The binder covers a hollow on a peptidyl-prolyl cis-trans isomerase from Pseudomonadota. Aromatic side chains line this hollow, while its rim offers charged residues in one place and glycine-rich loops in others. The binder is a helical minibinder of 70 residues. Every structure and every judgment of binding here comes from computation, and none has been measured.

Target sequence: MKTSTALALLLSTACALPLAAQAEVLPSGVNIDHLKVGTGAQPTADSTVKVHYRGTLADGKEFDSSYKRGEPISFPLKGVIPCWTEGVQKMKVGGKAKLVCPPATAYGSRGAGGVIPPDATLTFEIELLDVTAR

Starting binder sequence: QMTLRQKVQKFLSFLFLSGGKLSDEEYKALFRKTMGDGNTDIYEEFIRAYKAGDYEKLEKAAEEYVEKNQ

In silico complex, binder last:
């Protein structure tokens, strides 16, 4: 019984490792899962980026989405929450990633009253559509 | 091309994503870029609620503005 369980675990680990190899964890604790690796420009901290995104709470409740507006959003990376500043710089245009944002990289213990509870970990799915320097 | 509701929602998304990191001048510039010059009367109410951390009040003010002006 132990030998059969150990063998199944090895097989399961081997199958999972290729997907986990596309994930990275930043020093701030931001997790990035590259769902699709882009082939275009990579933004820097000074870039303005154009994205589609969807944000969800830990329970899966969506709190924001550019998709439901039918219109992408553009913003300077220096002027957003640290999770995005750090995580989107790891993407390339044409890519899609899932960012898991610890509260310290998002809204912290304060939250965003009525929308983001205190100490919330946020998940964002982000499509990077364009990068403009400066 | 965007409806008033879409413009307001886009501006609220800028506020959320900014995390309080922008200057007042930068918030005003984003507001004008998103909302245009025809909606400047609501800017101070949105920013006041946002800086107070009262996002429920912010969303309510936004919904009332859209309902009144669309």
């Amino acid at each position: 019984m132990k030998t059969s369980t150990a063998l199944a675990l090895l097989l399961s680990t081997a199958c999972a490792l290729p997907l986990a190899a596309q994930a990275e964890v930043l020093p701030s604790g931001v997790n990035i899962d590259h769902l699709k690796v882009g082939t275009g420009a990579q933004p820097t901290a000074d870039s303005t980026v154009k994205v589609h995104y969807r944000g969800t709470l830990a329970d899966g409740k969506e709190f924001d989405s550019s998709y439901k507006r039918g219109e992408p959003i553009s913003f300077p990376l220096k002027g957003v929450i640290p999770c995005w500043t750090e995580g989107v710089q790891k993407m390339k245009v044409g890519g899609k990633a899932k960012l898991v944002c610890p509260p310290a990289t998002a809204y912290g213990s304060r939250g965003a009253g009525g929308v983001i509870p205190p100490d919330a970990t946020l998940t964002f799915e982000i499509e990077l559509l364009d990068v403009t320097a400066r | 091309q965007m409806t008033l509701r879409q413009k307001v929602q886009k501006f609220l998304s800028f506020l959320f994503l900014s995390g309080g990191k922008l200057s007042d001048e930068e918030y005003k510039a984003l507001f004008r870029k998103t909302m245009g010059d025809g909606n400047t009367d609501i800017y101070e109410e949105f920013i006041r609620a946002y800086k107070a951390g009262d996002y429920e009040k912010l969303e309510k003010a936004a919904e009332e503005y859209v309902e009144k002006n669309q």

In the starting model, the binder's first helix lies across the hollow, placing L17 among target Y53, F75, W84 and F124. Binder K10 and F14 rest against target I73, and binder S13 hydrogen-bonds to target Y53, D64 and R69. From the fourth helix, binder Y55 and E56 meet the loop around target G113. This design is the first running best, and each variant is made from the running best and compared with it.

What does Y55V, in the binder's fourth helix, do to predicted binding?

Result: The variant is a poorer predicted binder. The tyrosine lies against target A112 and G113, whereas the valine variant cannot be placed on the target with confidence. A short, branched side chain may cover too little of this loop, so Y55 stays.

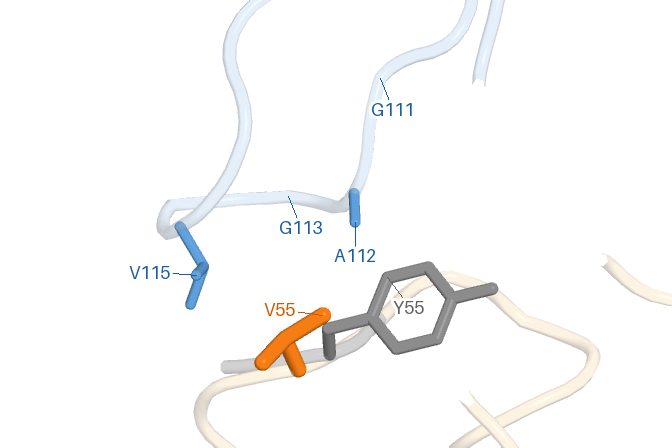
Y55V is shown beside target G111, A112, G113 and V115, with the old side chain in gray, the new one in orange and target residues in blue. Throughout, dashed lines are the polar contacts of just the one model drawn; the text goes by what most predictions agree on, which may be fewer bonds.

How does G19S fare, in the loop after the binder's first helix?

Result: The edit is predicted to be harmless, though no improvement. The glycine grazes target I81 and Y107, and the serine just as lightly brushes target G79 and I81. Binder Q6 also picks up contact with target R69. There seems to be room for a small side chain here, but the running best is unchanged.

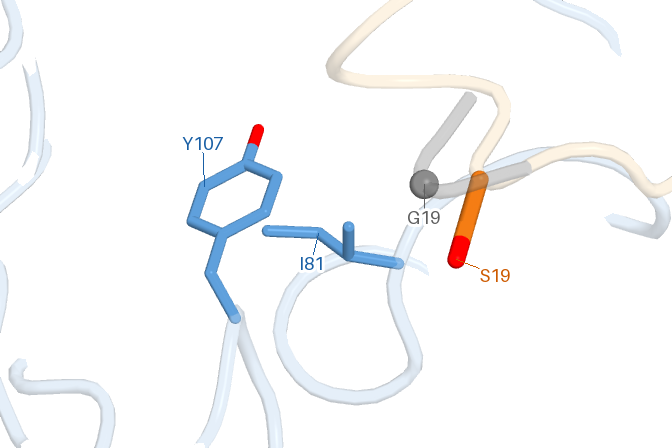
G19S is shown with target I81 and Y107.

What follows from Q9V, in the binder's first helix?

Result: The variant is predicted to bind more weakly and is set aside. The glutamine only skims target R69, yet with valine there is no reliable model of the complex. So light a contact does not explain the loss.

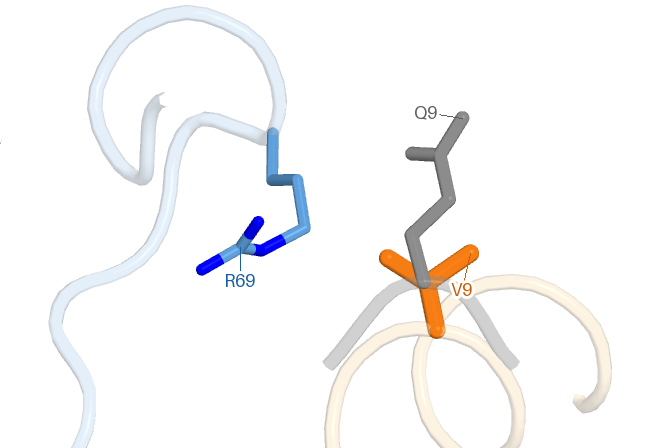
Q9V is shown next to target R69.

And what of a large aromatic side chain in the same place, Q9W?

Result: This too is a poorer predicted binder, again with no dependable placement on the target. Since both a small and a large hydrophobic replacement fare poorly, glutamine's polarity or flexibility may suit this spot beside the charged target R69. Q9 stays.

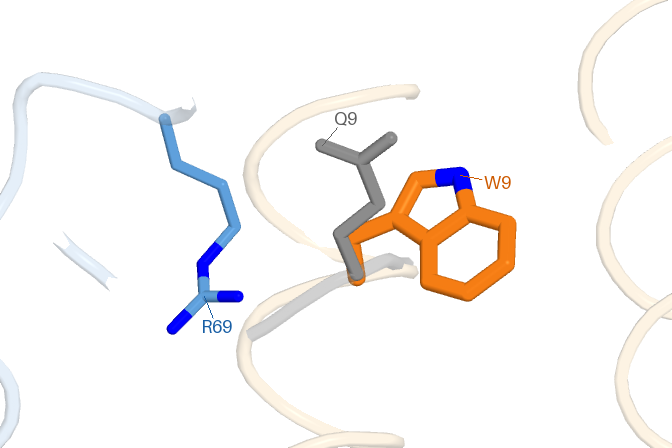
Q9W is shown next to target R69.

How does the design respond to S13P, within its first helix?

Result: Predicted binding is about the same. The serine's hydrogen bonds to target Y53, D64 and R69 give way to proline resting against that arginine, and binder F16 gains contact with target V115. Proline has no hydroxyl and usually strains a helix, so the new packing may be offsetting a cost. The running best keeps serine.

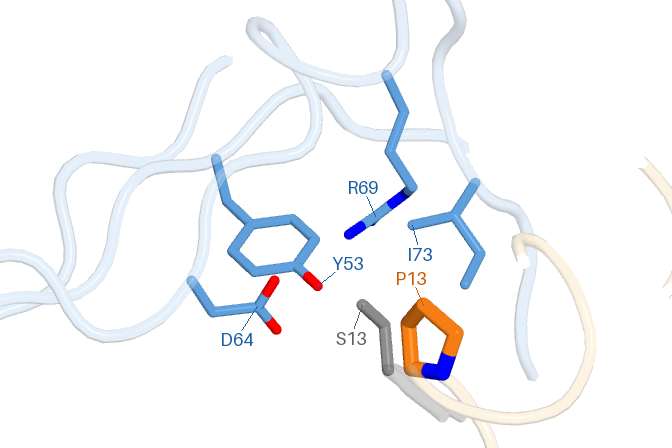
S13P is shown among target Y53, D64, R69 and I73.

What happens with L17F, near the end of the binder's first helix?

Result: The variant is predicted to bind much more weakly. The leucine nestles among target Y53, F75, W84 and F124 while its backbone hydrogen-bonds to that of target I81. With phenylalanine, no trustworthy bound arrangement emerges. An aromatic pocket need not welcome another ring, and this one probably prefers leucine's shape. L17 stays.

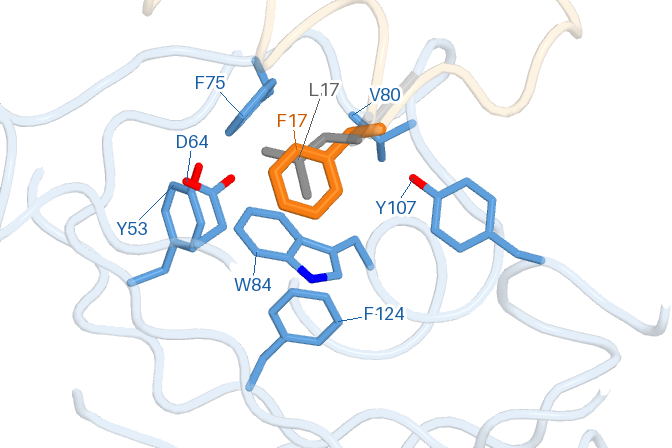
L17F is shown with target Y53, D64, F75, V80, W84, Y107 and F124.

What about phenylalanine one position along, S18F?

Result: The edit is predicted to be very harmful and is dropped. The serine sits at the edge of contact with target G79, V80 and I81, and replacing it leaves the binder's position uncertain. A likely reason is that the helix passes too close to this loop to admit a bulky ring.

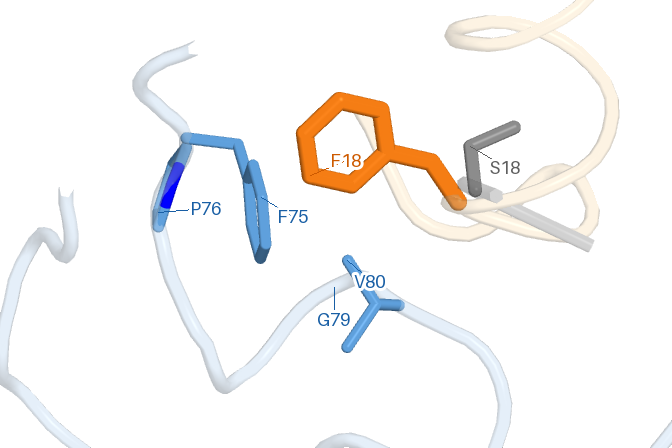
S18F is shown with target F75, P76, G79 and V80.

How does L17A, which trims the binder's leucine to a methyl group, compare?

Result: It gives a far poorer predicted binder, with no confidently modelled complex. Alanine presumably cannot reach the aromatic walls that leucine touches. Together with L17F, this suggests that the pocket needs filling by a side chain of suitable size and shape. L17 is retained.

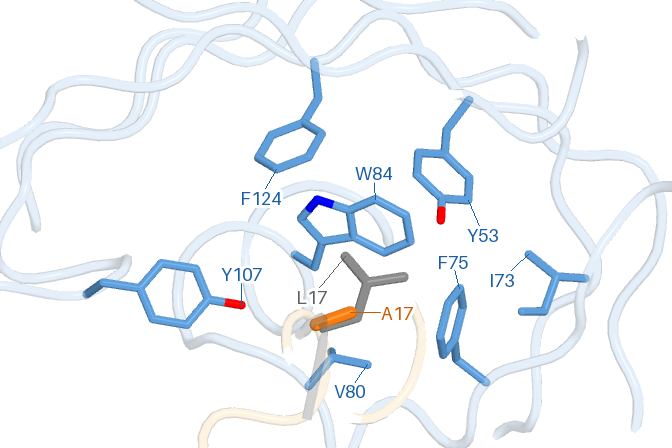
L17A is shown with target Y53, I73, F75, V80, W84, Y107 and F124.

What does I47V do, in the binder's third helix?

Result: The variant is predicted to bind more tightly and becomes the running best. Neither isoleucine nor valine keeps any contact with the target. Elsewhere, binder M2 now meets target R69, binder F16 meets target A112, and binder K21 hydrogen-bonds to the backbone of target V80. The effect appears indirect, perhaps a small shift in how the binder's helices settle together.

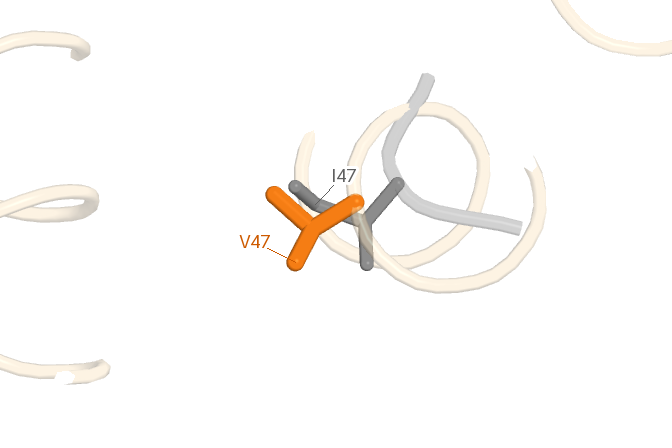
I47V is shown with no target residue near enough to draw.

How does F16L+E59I fare, with one edit in the binder's first helix and one in its fourth?

Result: The pair is predicted to be helpful and joins I47V in the running best. Like the phenylalanine, L16 touches target Y107 and hydrogen-bonds to it through the backbone, but it exchanges contact with target A112 for target F63. Binder E59 grazes target G113, G114 and V115, and I59 grazes only the last.

Around them, binder Q6 hydrogen-bonds to the backbone of target R69, binder Q9 leans on that arginine, and binder S13 regains its bond to target Y53. The contacts that binder M2 and K21 acquired with I47V disappear. Leucine may sit better against the aromatic wall, but neither edit is tried alone, so the credit cannot be divided.

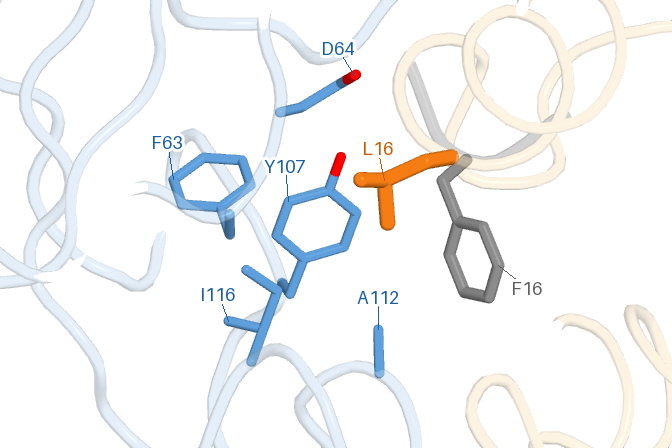
F16L is shown with target F63, D64, Y107, A112 and I116.

What is the effect of E63D, farther along the binder's fourth helix?

Result: Predicted binding is essentially unchanged. Neither acid makes lasting contact with the target, and shortening the side chain preserves its charge. The edit is not carried forward.

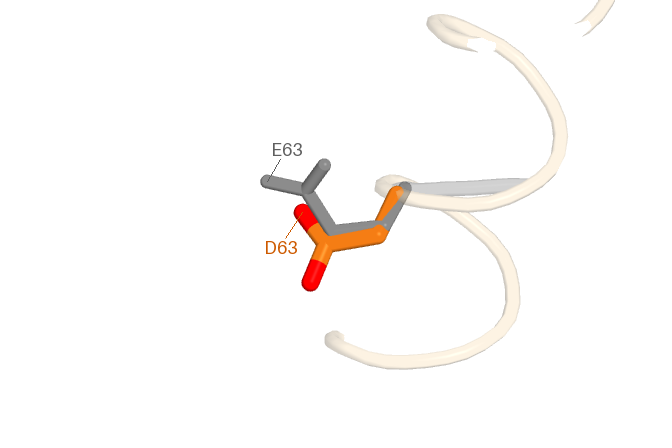
E63D is shown with no target residue close enough to appear.

What happens when two side chains of the binder's first helix trade places, in F14L+L16F?

Result: The variant is a much poorer predicted binder and is discarded. Binder F14 spans target I73, S74 and F75, whereas L14 reaches only the isoleucine. Restoring binder F16 gives up target F63 for A112. Binder G53 and Y55 also lose their backbone hydrogen bonds to target G113, and the tyrosine parts from target V115. The composition is identical, so the placement of the ring seems to matter, though either edit could be responsible.

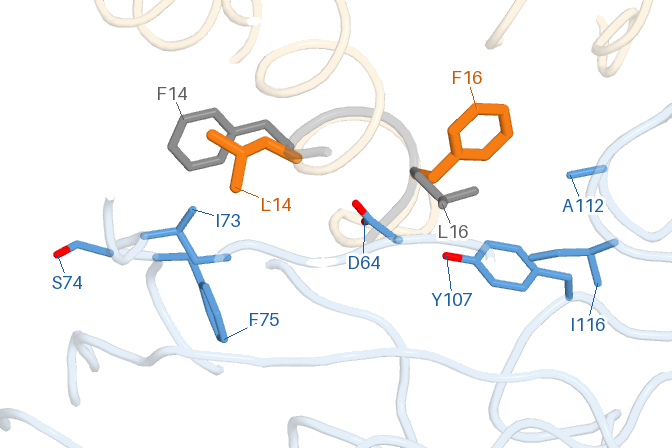
F14L+L16F is shown with target D64, I73, S74, F75, Y107, A112 and I116.

How does the running best take L17W, in its first helix?

Result: Binding is predicted to be far weaker. Tryptophan keeps the contacts with target Y53, F75 and F124 and the backbone bond to target I81, but loses target W84. Binder Q9, L16 and G53 also lose contacts with target R69, F63 and G113, respectively, as though the large ring displaces the binder. Leucine stays, having outperformed one smaller and two larger replacements.

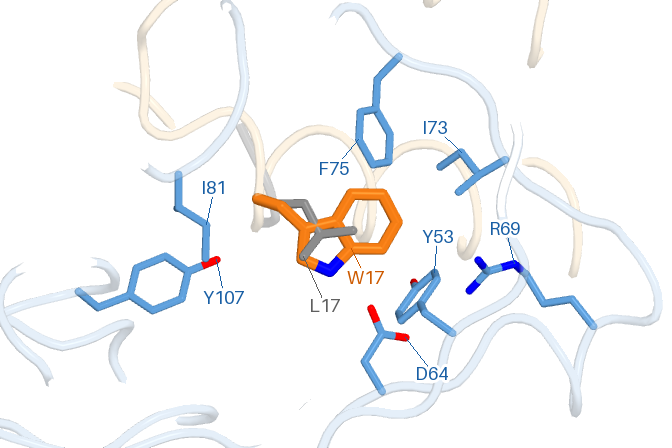
L17W is shown with target Y53, D64, R69, I73, F75, I81 and Y107.

And tryptophan at the neighbouring binder position, L16W?

Result: This edit is predicted to be very harmful. The leucine lies against target F63 and Y107. Tryptophan keeps the first contact and the backbone hydrogen bond to target Y107, reaches target A112 and V115, and hydrogen-bonds to target D64, but no longer packs against the tyrosine. The contacts do not readily explain so large a loss, although crowding is possible. L16 stays.

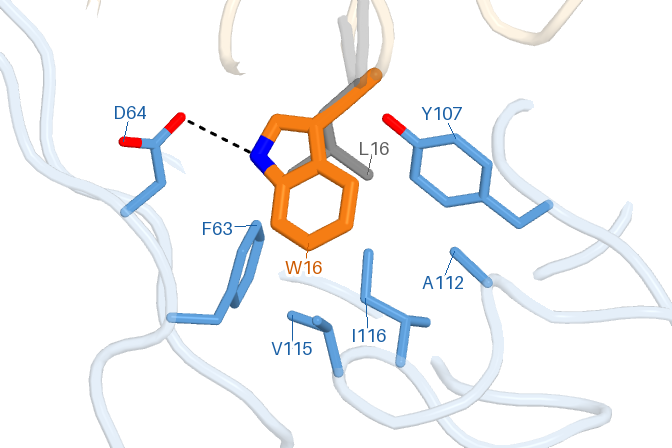
L16W is shown with target F63, D64, Y107, A112, V115 and I116.

What comes of K10E+Y55I, in the binder's first and fourth helices?

Result: The variant is predicted to bind much more weakly and is not kept. Binder K10 runs along target R69 and I73 and hydrogen-bonds to the backbone of target P72, while E10 retains only the isoleucine contact. Binder M2 loses target E71, and binder Q6 loses its bond to target R69. Binder I55, however, preserves the tyrosine's contacts with target A112, G113 and V115. Suspicion falls on K10E, since glutamate cannot donate lysine's hydrogen bond and may repel target E71, but the pair does not isolate it.

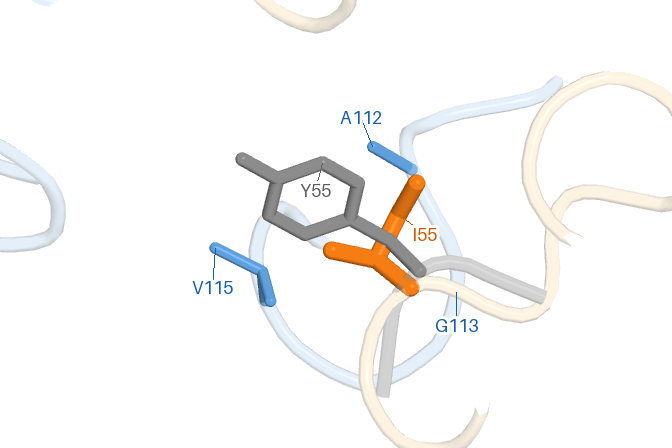
Y55I is shown with target A112, G113 and V115.

What does M2K do, in the loop at the binder's amino terminus?

Result: The edit is predicted to be neutral. Lysine touches target E71 as methionine does and adds a salt bridge to it, while binder Q6 loses its hydrogen bond to the backbone of target R69. These changes may cancel, and salt bridges open to water often contribute little. M2 stays.

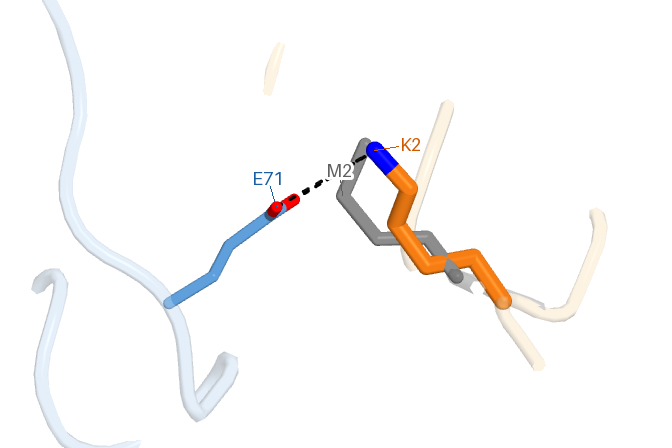
M2K is shown beside target E71.

How does L30Q fare, in the binder's second helix?

Result: The variant is a better predicted binder and becomes the running best. Neither side chain is in steady contact with the target. Elsewhere, binder K10 gains target E71 and binder F14 gains target P76, while binder Q9 leaves target R69. The first helix may sit a little differently, but no direct contact explains the preference for glutamine.

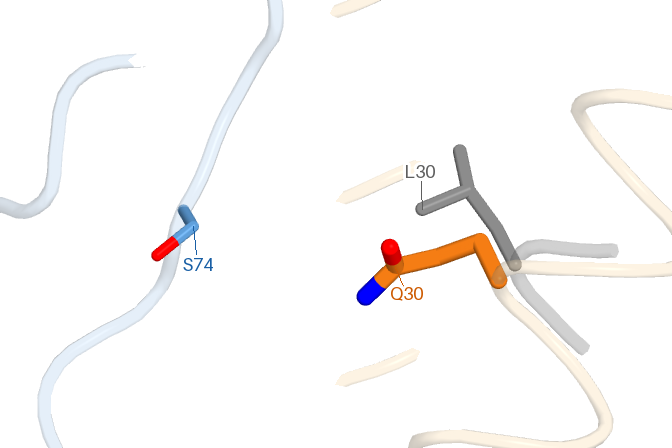
L30Q is shown with target S74.

What follows from L22E, in the loop between the binder's first two helices?

Result: The edit is predicted to be harmful, so L22 stays. Both leucine and glutamate rest against target G79, but the neighbouring binder K21 loses its contact with target P82. A carboxylate plausibly suits this uncharged patch less well than a nonpolar side chain does.

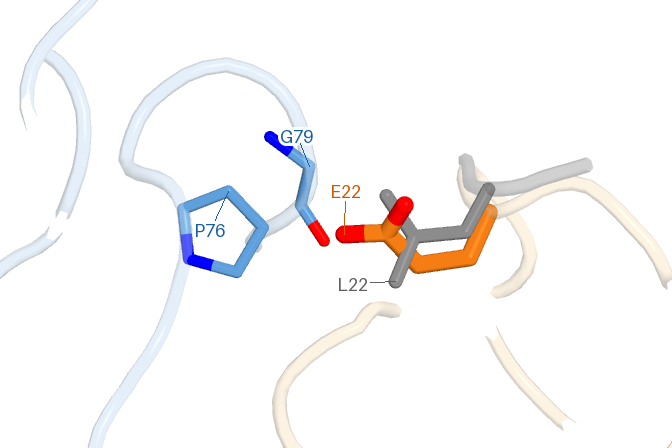
L22E is shown with target P76 and G79.

How does F14R, in the binder's first helix, compare?

Result: The variant is predicted to bind more weakly. Phenylalanine lies against target F75 and P76, whereas arginine meets target I73 and hydrogen-bonds to the backbone of target S74. Binder Q9 recovers target R69, but binder K10 loses target R69, E71 and its bond to target P72. The new hydrogen bond apparently does not repay the lost ring packing and the disturbance of the lysine one turn away. F14 stays.

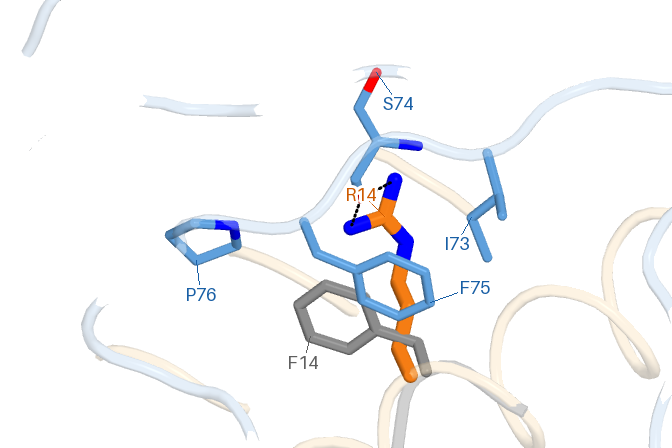
F14R is shown with target I73, S74, F75 and P76.

The best design overall carries F16L+L30Q+I47V+E59I. It is a far better predicted binder than the starting design, and its interface is modelled with confidence.

Final binder sequence: QMTLRQKVQKFLSFLLLSGGKLSDEEYKAQFRKTMGDGNTDIYEEFVRAYKAGDYEKLIKAAEEYVEKNQ

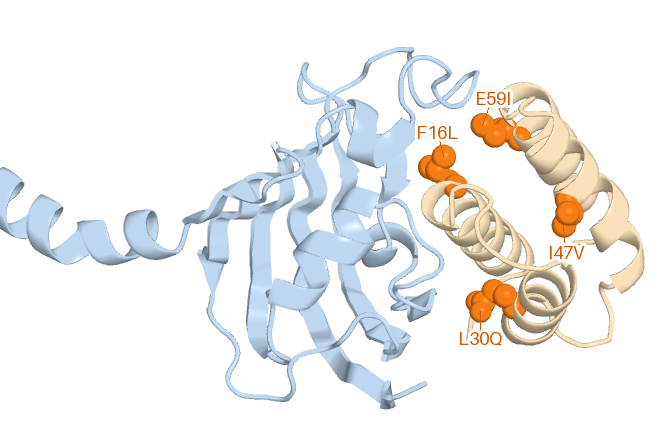
The whole final complex is shown with the target in pale blue, the binder in pale orange and the side chains that differ from the start as orange spheres.

Against this target, the predictions favor a helix that seats leucine at binder position 17 among target Y53, F75, W84 and F124, with a backbone hydrogen bond to target I81. Flanking it, the favored design has binder F14 against target F75 and P76, and binder L16, introduced together with I59, against target F63 and Y107.

At the rim, the favored design uses binder K10 for a salt bridge to target E71 and a hydrogen bond to the backbone of target P72. The predictions also prefer a polar Q9, a small S18 and a nonpolar L22 on the binder, with Y55 and the backbone of E56 meeting the loop around target G113. Binder S13 supplies hydrogen bonds, although proline is tolerated there. Positions away from the interface deserve attention too, as I47V and L30Q each improve predicted binding.

The predictions argue against alanine or aromatic rings at binder position 17, tryptophan at 16, phenylalanine at 18, arginine at 14, glutamate at 22, valine at 55, and valine or tryptophan at 9. They also disfavor the pairs F14L+L16F and K10E+Y55I. Around this hollow, they favor a close fit of shape over added bulk.